Antibody swaps against a DUF4279 domain-containing protein

The target was a DUF4279 domain-containing protein from Alteromonadales: MLDSYATLRVTSDTLSLKDINDLLGEPSDGFSKGDEYGNAKRLRNHTQWNLTLGRDKNSSLQSDILEILEFLSHKETDNLFEECSVDIFCMLSSDNGQGSFTLDQNVCDKLSKLKLPITFDFYSD

The starting antibody Fv, numbered sequentially along each chain, was: VH: EVQLVESGGGLVQPGGSLRLSCAASGFTFSEYHMNWVRQAPGKGLEWVSWIFYNGKLKYYADSVKGRFTISRDNAKNSLSLQMNSLRDEDTAVYYCARDPLPAILDEDEVWGQGTTVTVSS VL: DIQMTQSPSSVSASVGDRVTITCRASQGIDDRLAWYQQKPGKAPKFLIYAASSLQSGVPSRFSGSGSGTDFTLTISSLQPEDFATYYCLQHYSNRRTFGGGTKVEIK

Structure prediction before any mutation:
């Protein structure tokens, strides 16, 4: 059985979280450059805006990725890609040593059109 | 304020058992993978165990596999380490740590203060 | 398990010195290497992830390099607060392993 989730990651050295919220809406998680974090009270040196799907439900990785891509298709992304680094981060885990997933033509076409990187991070016993 | 607090350490004889606990606060515990890391007196760091954010996947160092069991209760924001068949070489300070890797949103580390386990006859 | 061989085990240095610490993995680990700093009586602090990416709030005098099997942490100009023990950690495999540590001491 594969567990999975997908996160749209938006990173900026120049925009605040509020600036990205104005472009994209409310994130799942985020912070602004200059925020304190951690035990050491370090300061964030960049802004991060994340939208995560699939963590709390039993959805397929492909459906989560497609939902992110459809979300982005309704946004003005030219300014976003100019000011931010954007990718889709996918976590996958298997509890029996193997698994598979599919990216169908529709998903692949949307990824290609947006020139959007996709990163996979895998765990298995 | 983000915090991890370990408890349950103590003195135990070889062959004995202890259960360590780690209480989490100030963050959404159920979203993070967690680690146990130990450090013997005067020695380096040793990774002990890791648990997936939802508890379904667990990894152990060879030195503890079969003797230690990591678990979590996401409803109670707690991480646990059940240590059985303890040996002299298990003597260490045990840290629970929020896993910054792989980074999704928050790459920061969060470590507890540590709890000391002493195994001696 | 993947063995991490860290060298040197200690180095004596003065404020302002350039300090270089190396880690060698027993097999290729791509860029799945992190660096940690630990001061006596304290929990470790995360410095570098993905071999070369500096964690937020870590001073720019720290840098990491390498991929595959050979990795380096460099402190370009040592400061008084940098006297500590440094560890590398591989997270390529399910069973993570630390290097043996490098103690950076005042000369």
């Amino acid at each position: 059985m594969l567990d999975s989730y997908a996160t749209l990651r938006v990173t900026s050295d120049t925009l605040s979280l509020k600036d990205i919220n104005d472009l994209l809406g409310e994130p799942s998680d985020g912070f602004s450059k200059g925020d304190e974090y951690g035990n050491a009270k370090r300061l964030r040196n960049h802004t991060q805006w994340n939208l995560t799907l699939g963590r709390d439900k039993n959805s397929s990785l492909q459906s989560d990725i497609l939902e992110i891509l459809e979300f982005l298709s309704h946004k003005e992304t030219d300014n976003l890609f100019e000011e931010c680094s954007v990718d889709i981060f996918c976590m996958l885990s298997s509890d029996n040593g193997q698994g598979s997933f599919t990216l169908d033509q529709n998903v692949c076409d949307k990824l290609s059109k947006l020139k959007l990187p996709i990163t996979f991070d895998f765990y298995s016993d | 304020e983000v915090q991890l607090v370990e408890s349950g350490g103590g003195l135990v004889q070889p062959g004995g058992s202890l259960r360590l606990s780690c209480a989490a606060s100030g963050f959404t515990f159920s979203e993070y993978h967690m680690n146990w890391v130990r450090q013997a007196p005067g020695k380096g760091l040793e990774w002990v165990s890791w648990i997936f954010y939802n508890g379904k996947l667990k990894y152990y160092a060879d030195s503890v596999k079969g003797r230690f069991t990591i678990s979590r209760d996401n409803a109670k924001n707690s991480l646990s380490l059940q240590m059985n068949s303890l040996r002299d070489e298990d003597t260490a300070v045990y840290y629970c740590a929020r896993d910054p890797l792989p980074a999704i949103l928050d790459e920061d580390e969060v470590w507890g203060q540590g709890t000391t386990v002493t195994v001696s006859s | 398990d993947i063995q991490m061989t860290q060298s040197p085990s200690s180095v004596s240095a003065s404020v302002g010195d350039r300090v270089t610490i190396t880690c060698r993995a027993s097999q290729g680990i791509d860029d799945r290497l992190a660096w940690y700093q630990q001061k006596p009586g304290k929990a470790p602090k995360f410095l570098i992830y993905a071999a070369s990416s500096l964690q937020s709030g870590v001073p720019s005098r720290f840098s990491g390099s390498g991929s595959g099997t050979d990795f380096t942490l460099t402190i370009s100009s040592l400061q008084p607060e940098d006297f500590a023990t440094y560890y590398c950690l591989q997270h390529y495999s399910n069973r993570r392993t630390f290097g043996g540590g490098t103690k950076v001491e005042i000369k």

All structures and binding effects described here were predicted, and none was measured.

1. Heavy-chain H to Y at position 33 with D to Q at position 106 yielded a far looser predicted binder than the starting design, which remained the running best. Heavy-chain H33, in CDR-H1, had only grazed target Y123, and heavy-chain D106, in CDR-H3, had only grazed target R44. The mutant could not be placed reliably on the target, so its contacts were unknown. Either the larger ring or the loss of an acid near an arginine could have been responsible.

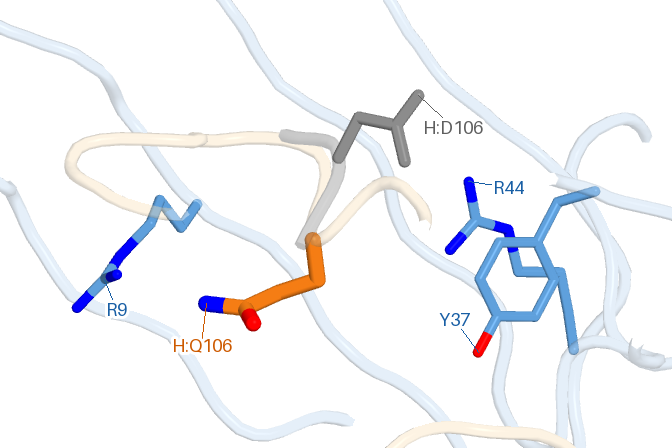
Heavy-chain D to Q at position 106 is overlaid on the earlier pose, with the old side chain gray, the new one orange, and target R9, Y37 and R44 blue. The close-ups each come from a single predicted structure, whose polar contacts are dashed; only those that persist from model to model count as bonds in the text.

2. When heavy-chain D to G at position 108 and V to T at position 110 were introduced, the predicted verdict for binding was severe impairment. In CDR-H3, D108 had rested against target Y37, while V110 had brushed target N39. No dependable pose emerged for the mutant. Glycine removes a side chain and frees the backbone, which may have unsettled the loop, but the threonine's share could not be separated out.

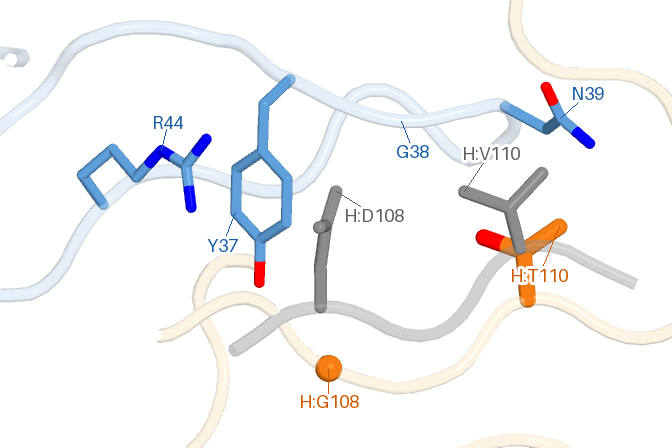
Heavy-chain D to G at position 108 and V to T at position 110 are shown with target Y37, G38, N39 and R44.

3. The model said that heavy-chain D to R at position 106 greatly weakened the interface. The aspartate had made only glancing contact with target R44, and the arginine mutant had no trustworthy placement. Reversing the charge beside a target arginine plausibly caused repulsion. Since the first mutant had also lost this acid, its charge may have mattered more than its light contact suggested.

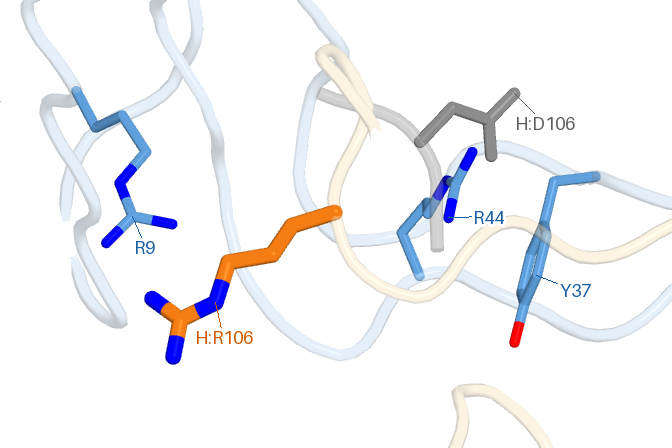
Heavy-chain D to R at position 106 is overlaid on the earlier pose beside target R9, Y37 and R44.

4. The model suggested that heavy-chain W to V at position 50 left affinity far lower than before. This CDR-H2 tryptophan had lain against Y123, on a target strand. The mutant's position on the target was uncertain, but valine is much shorter and probably could not replace the broad aromatic surface that had met the tyrosine.

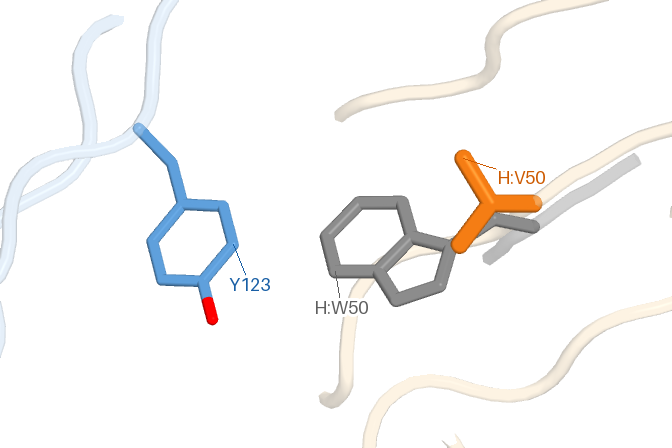
Heavy-chain W to V at position 50 is overlaid on the earlier pose beside target Y123.

5. With heavy-chain L to S at position 57 and D to Y at position 108, computed affinity declined relative to the running best. Heavy-chain L57, in CDR-H2, had packed against target Y123, and heavy-chain D108 against target Y37. Neither replacement could be located with confidence. Serine offered less nonpolar surface, while tyrosine traded a charge for bulk, and either could have accounted for the decline.

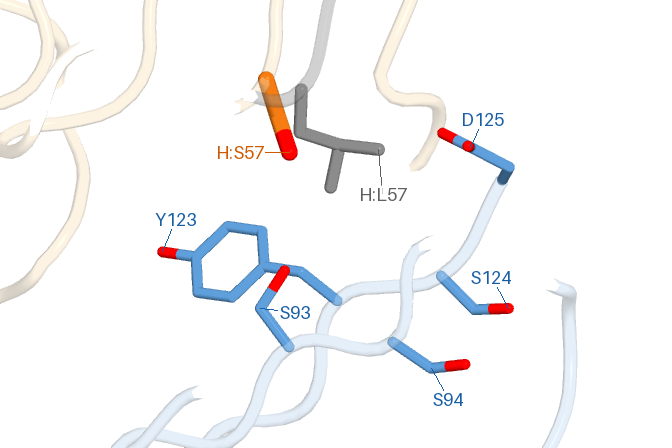
Heavy-chain L to S at position 57 is shown with target S93, S94, Y123, S124 and D125.

6. Heavy-chain Y to W at position 53 with N to D at position 54 was predicted to impair binding. In CDR-H2, Y53 had leaned on target Y5 and R55, and N54 had hydrogen-bonded to target D3. The mutant gave no reliable complex. Aspartate lacks asparagine's donor group and might have repelled target D3, although crowding by the tryptophan was also possible.

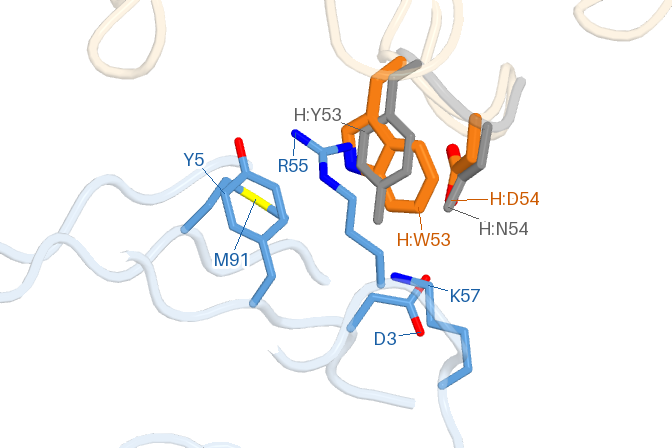
Heavy-chain Y to W at position 53 and N to D at position 54 are shown with target D3, Y5 and R55.

7. Heavy-chain L to V at position 57 with E to R at position 107 yielded a looser binder in the model. The leucine had met target Y123, and the CDR-H3 glutamate had skimmed target F31 and R44. With no firm pose for the mutant, the cause stayed open. Valine may have fallen short of the target tyrosine, or the new arginine may have been repelled by target R44.

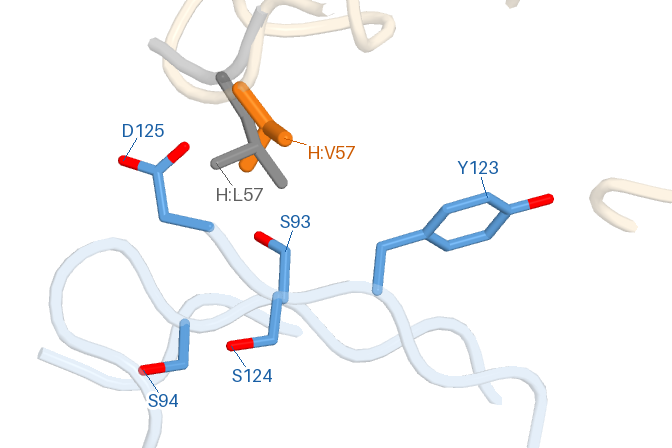
Heavy-chain L to V at position 57 is shown with target S93, S94, Y123, S124 and D125.

8. When heavy-chain L to F at position 57 and light-chain R to Q at position 32 were introduced, the computed verdict was a large loss of binding. Light-chain R32, in CDR-L1, had formed a salt bridge with target D121, which neutral glutamine could not reproduce. The rigid phenylalanine might also have fitted poorly where leucine had met target Y123. The mutant's pose was too uncertain to check either idea.

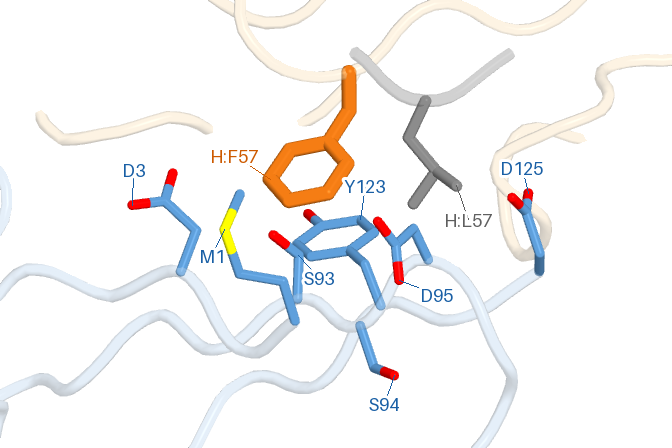
Heavy-chain L to F at position 57 is shown with target residues including S93, D95, Y123 and D125.

9. According to the model, heavy-chain E to K at position 107 with light-chain R to Y at position 32 sharply weakened the interface. No convincing placement was found. One swap put a positive charge where glutamate had lightly touched target F31 and R44, and the other removed the salt-bridge partner of target D121. Both echoed earlier unfavorable mutants, suggesting that charge matching mattered, though neither position had been changed alone.

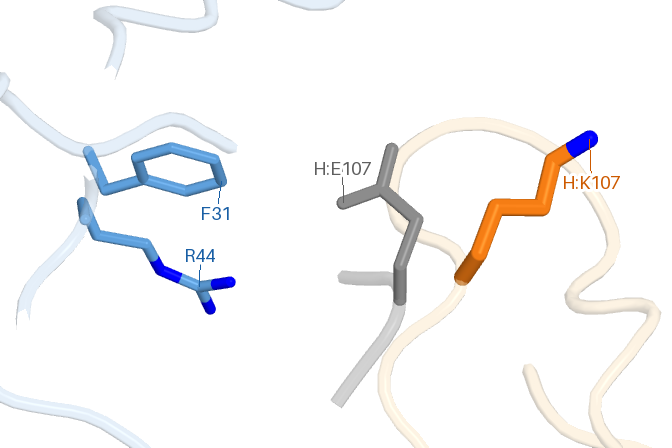
Heavy-chain E to K at position 107 is overlaid on the earlier pose beside target F31 and R44.

10. The model suggested that light-chain S to Q at position 56 left affinity about where it was. This CDR-L2 serine had nestled against target Y37, R44 and N45, with hydrogen bonds to Y37 and N45. Glutamine kept the packing on target Y37, bonded through its own backbone to target R42, and bonded to the backbone of target L43. Elsewhere, heavy-chain A103 gained contacts with target Q48 and F89, while heavy-chain I104 lost its packing on target Y5 and F89. Gains and losses appeared to cancel, and the swap was not kept.

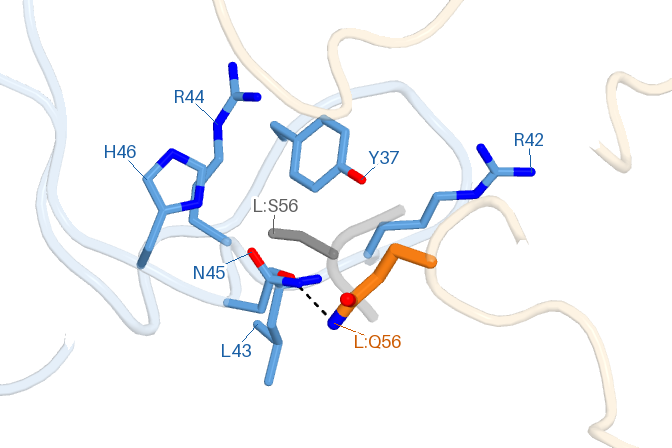
Light-chain S to Q at position 56 is shown with target Y37, R42, L43, R44 and N45.

11. With heavy-chain Y to P at position 53 and P to R at position 102, computed affinity was on par with the running best. The new proline held no lasting contact where tyrosine had met target Y5 and R55. In CDR-H3, P102 had packed against target F89, D121 and Y123, whereas arginine engaged only Y123, through packing and a hydrogen bond. That bond may have offset some losses, but the contacts did not fully explain the tie. Neither swap was carried forward.

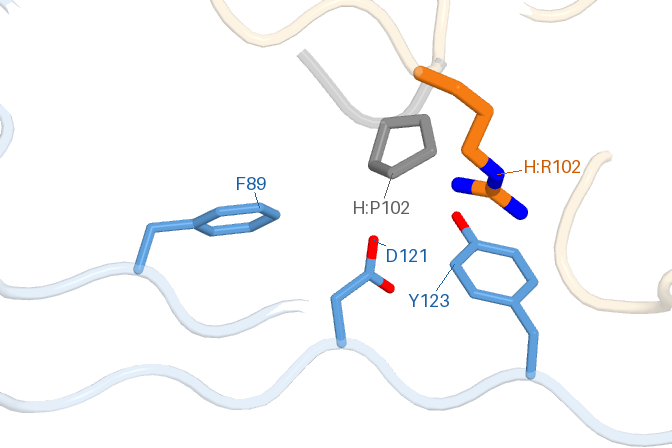
Heavy-chain P to R at position 102 is shown with target F89, D121 and Y123.

12. Heavy-chain D to N at position 108 was predicted to impair binding. The aspartate had rested on target Y37, and the mutant could not be positioned with confidence. Asparagine is nearly the same size but neutral, so the result pointed to a need for negative charge near target R42 and R44. The earlier glycine and tyrosine mutants had lost that charge too.

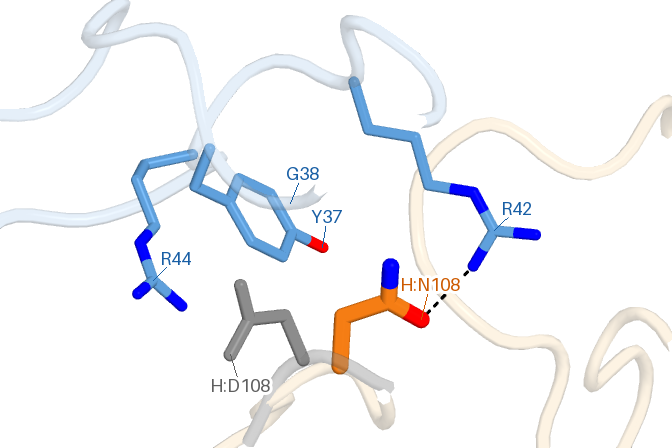
Heavy-chain D to N at position 108 is shown with target Y37, G38, R42 and R44.

13. Heavy-chain F to Y at position 52 with E to D at position 107 yielded a tighter predicted binder. The CDR-H2 tyrosine preserved phenylalanine's packing against target M91, S93 and Y123 and added a hydrogen bond to S93. The shorter acid stayed lightly in touch with target R44 and brushed target Y37 instead of F31. Heavy-chain P102 lost its packing on target F89, and backbone hydrogen bonds from heavy-chain W111 to target N39 and light-chain F46 to target R42 disappeared. The added hydroxyl was a plausible benefit, but neither swap was isolated. Both were carried forward in the new running best.

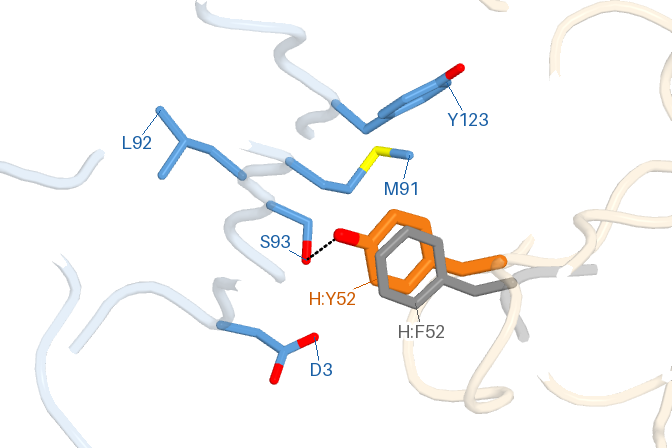
Heavy-chain F to Y at position 52 is shown with target D3, M91, L92, S93 and Y123.

14. When heavy-chain L to R at position 57 was introduced, the predicted verdict was much poorer binding. In the running best, the leucine had sat against target D95, Y123, S124 and D125. Arginine might have seemed suited to those acids, yet the mutant had no credible pose. Together with the paired serine, valine and phenylalanine swaps, this suggested a preference for leucine's particular nonpolar shape.

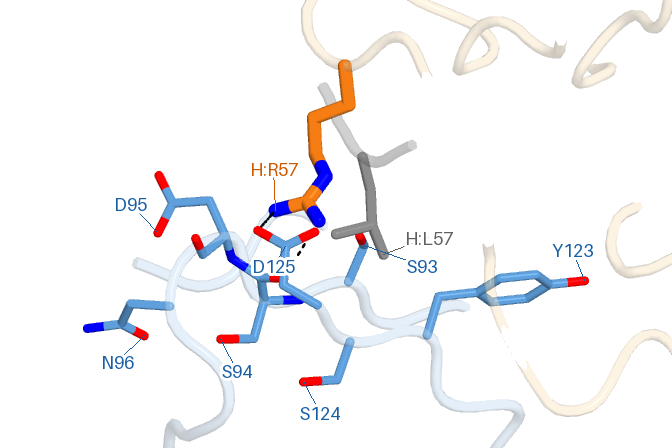
Heavy-chain L to R at position 57 is shown with target D95, Y123, S124 and D125.

15. The model said that heavy-chain L to N at position 101 with A to P at position 103 greatly weakened the interface. In CDR-H3 of the running best, L101 had made no persistent target contact, and A103 had just reached target R9 and F89. The mutant's placement was unresolved. Proline restricts the backbone and lacks an amide hydrogen, so it may have distorted the loop, but this pair alone could not exclude the asparagine as the cause.

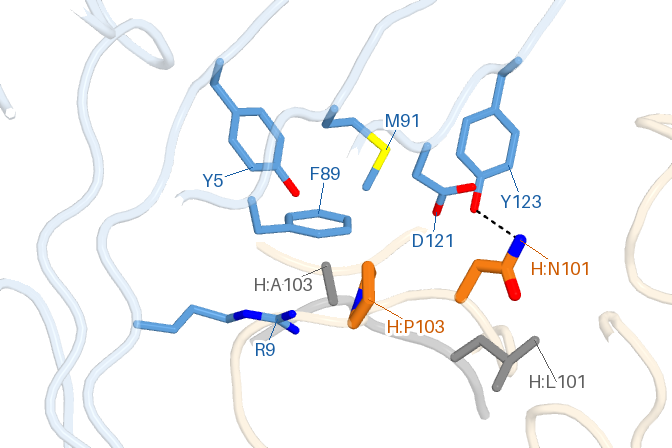
Heavy-chain L to N at position 101 and A to P at position 103 are shown with target Y5, R9, F89 and M91.

16. The model suggested that heavy-chain A to V at position 103 left affinity far higher than before. Where alanine had grazed target R9 and F89, valine packed against target T7, R9 and F89, and its backbone hydrogen-bonded to target R9 and Q48. Its extra methyl groups probably filled spare room over the target strands and helped seat the loop. Heavy-chain V2, H33 and Y53 also gained contacts with target G38, Y123 and M91, respectively, while heavy-chain D106 lost a backbone hydrogen bond to target R44. This mutant became the running best.

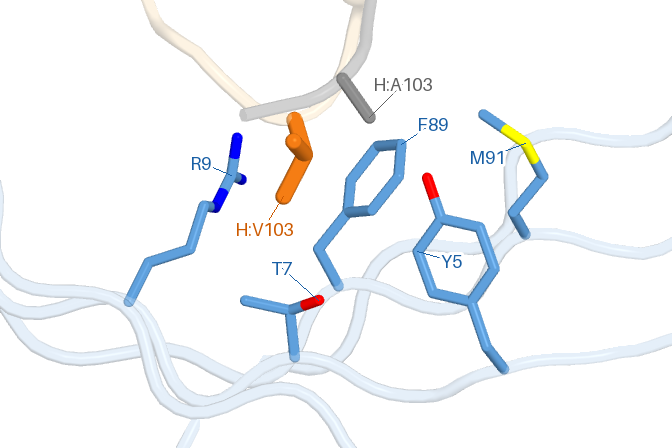
Heavy-chain A to V at position 103 is shown with target Y5, T7, R9, F89 and M91.

17. With heavy-chain L to N at position 101 and light-chain S to R at position 56, computed affinity improved over the running best. The leucine had skimmed target Y5, and the asparagine made no stable target contact. The arginine retained serine's hydrogen bond to the backbone of target L43, gave up a backbone bond to target R42, and packed against target N45. Heavy-chain Y59 and V103 gained packing on target Y123 and Y5, respectively, while heavy-chain H33 and Y53 lost packing on target M91 and H33 lost its bond to target Y123. Neither swap could be credited alone, and both were kept. The tolerance of asparagine here made proline the likelier problem in mutant 15.

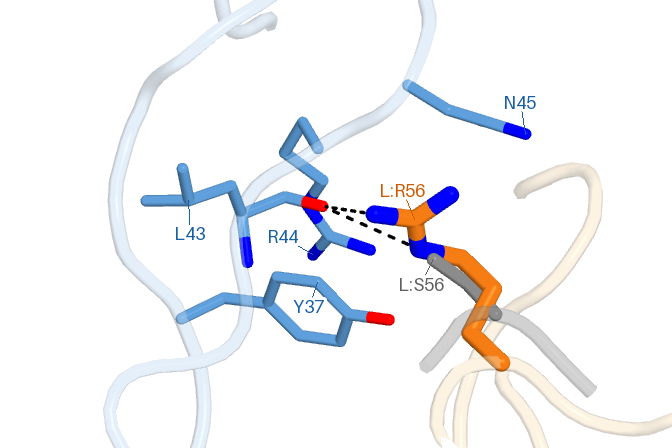
Light-chain S to R at position 56 is shown with target Y37, L43, R44 and N45.

Mutant 17 was the overall best, with a confidently modelled interface and far better predicted binding than the start. It carried the new heavy-chain residues Y52, N101, V103 and D107, along with light-chain R56: VH: EVQLVESGGGLVQPGGSLRLSCAASGFTFSEYHMNWVRQAPGKGLEWVSWIYYNGKLKYYADSVKGRFTISRDNAKNSLSLQMNSLRDEDTAVYYCARDPNPVILDDDEVWGQGTTVTVSS VL: DIQMTQSPSSVSASVGDRVTITCRASQGIDDRLAWYQQKPGKAPKFLIYAASSLQRGVPSRFSGSGSGTDFTLTISSLQPEDFATYYCLQHYSNRRTFGGGTKVEIK

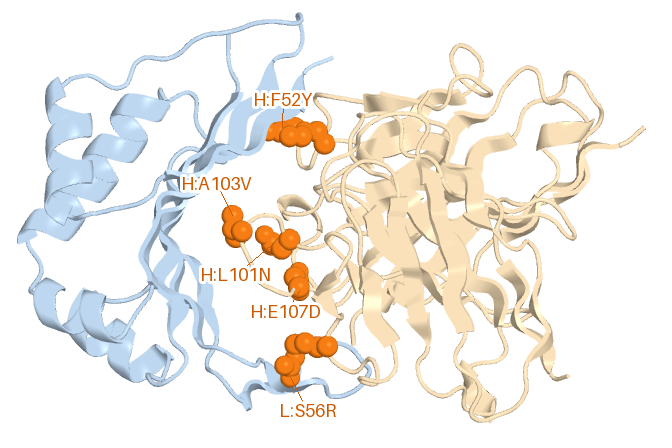
The whole final complex is shown with the target pale blue, the binder pale orange, and side chains that differ from the start as orange spheres.

On the target's strands, the predictions favored close packing supported by hydrogen bonds. The clearest preference was for a compact, branched valine at heavy-chain position 103, against target Y5, T7 and F89, with its backbone bonded to target R9 and Q48. Around target Y123, they favored heavy-chain W50 and L57, accompanied by Y59 and by a Y52 that also hydrogen-bonded to target S93.

Near target R42 and R44, the predictions favored acids at heavy-chain positions 106 to 108. In the final model, heavy-chain D106 hydrogen-bonded to target N45, while heavy-chain D107 and D108 formed salt bridges with target R44 and R42, respectively. Light-chain position 56 was more permissive, accommodating serine, glutamine or arginine.

Single swaps argued against valine at heavy-chain position 50, arginine at heavy-chain positions 57 or 106, and neutralizing heavy-chain D108. Less certainly, because the swaps came in pairs, the predictions disfavored proline at heavy-chain position 103, a positive charge at heavy-chain position 107, an acid facing target D3, and the loss of light-chain R32.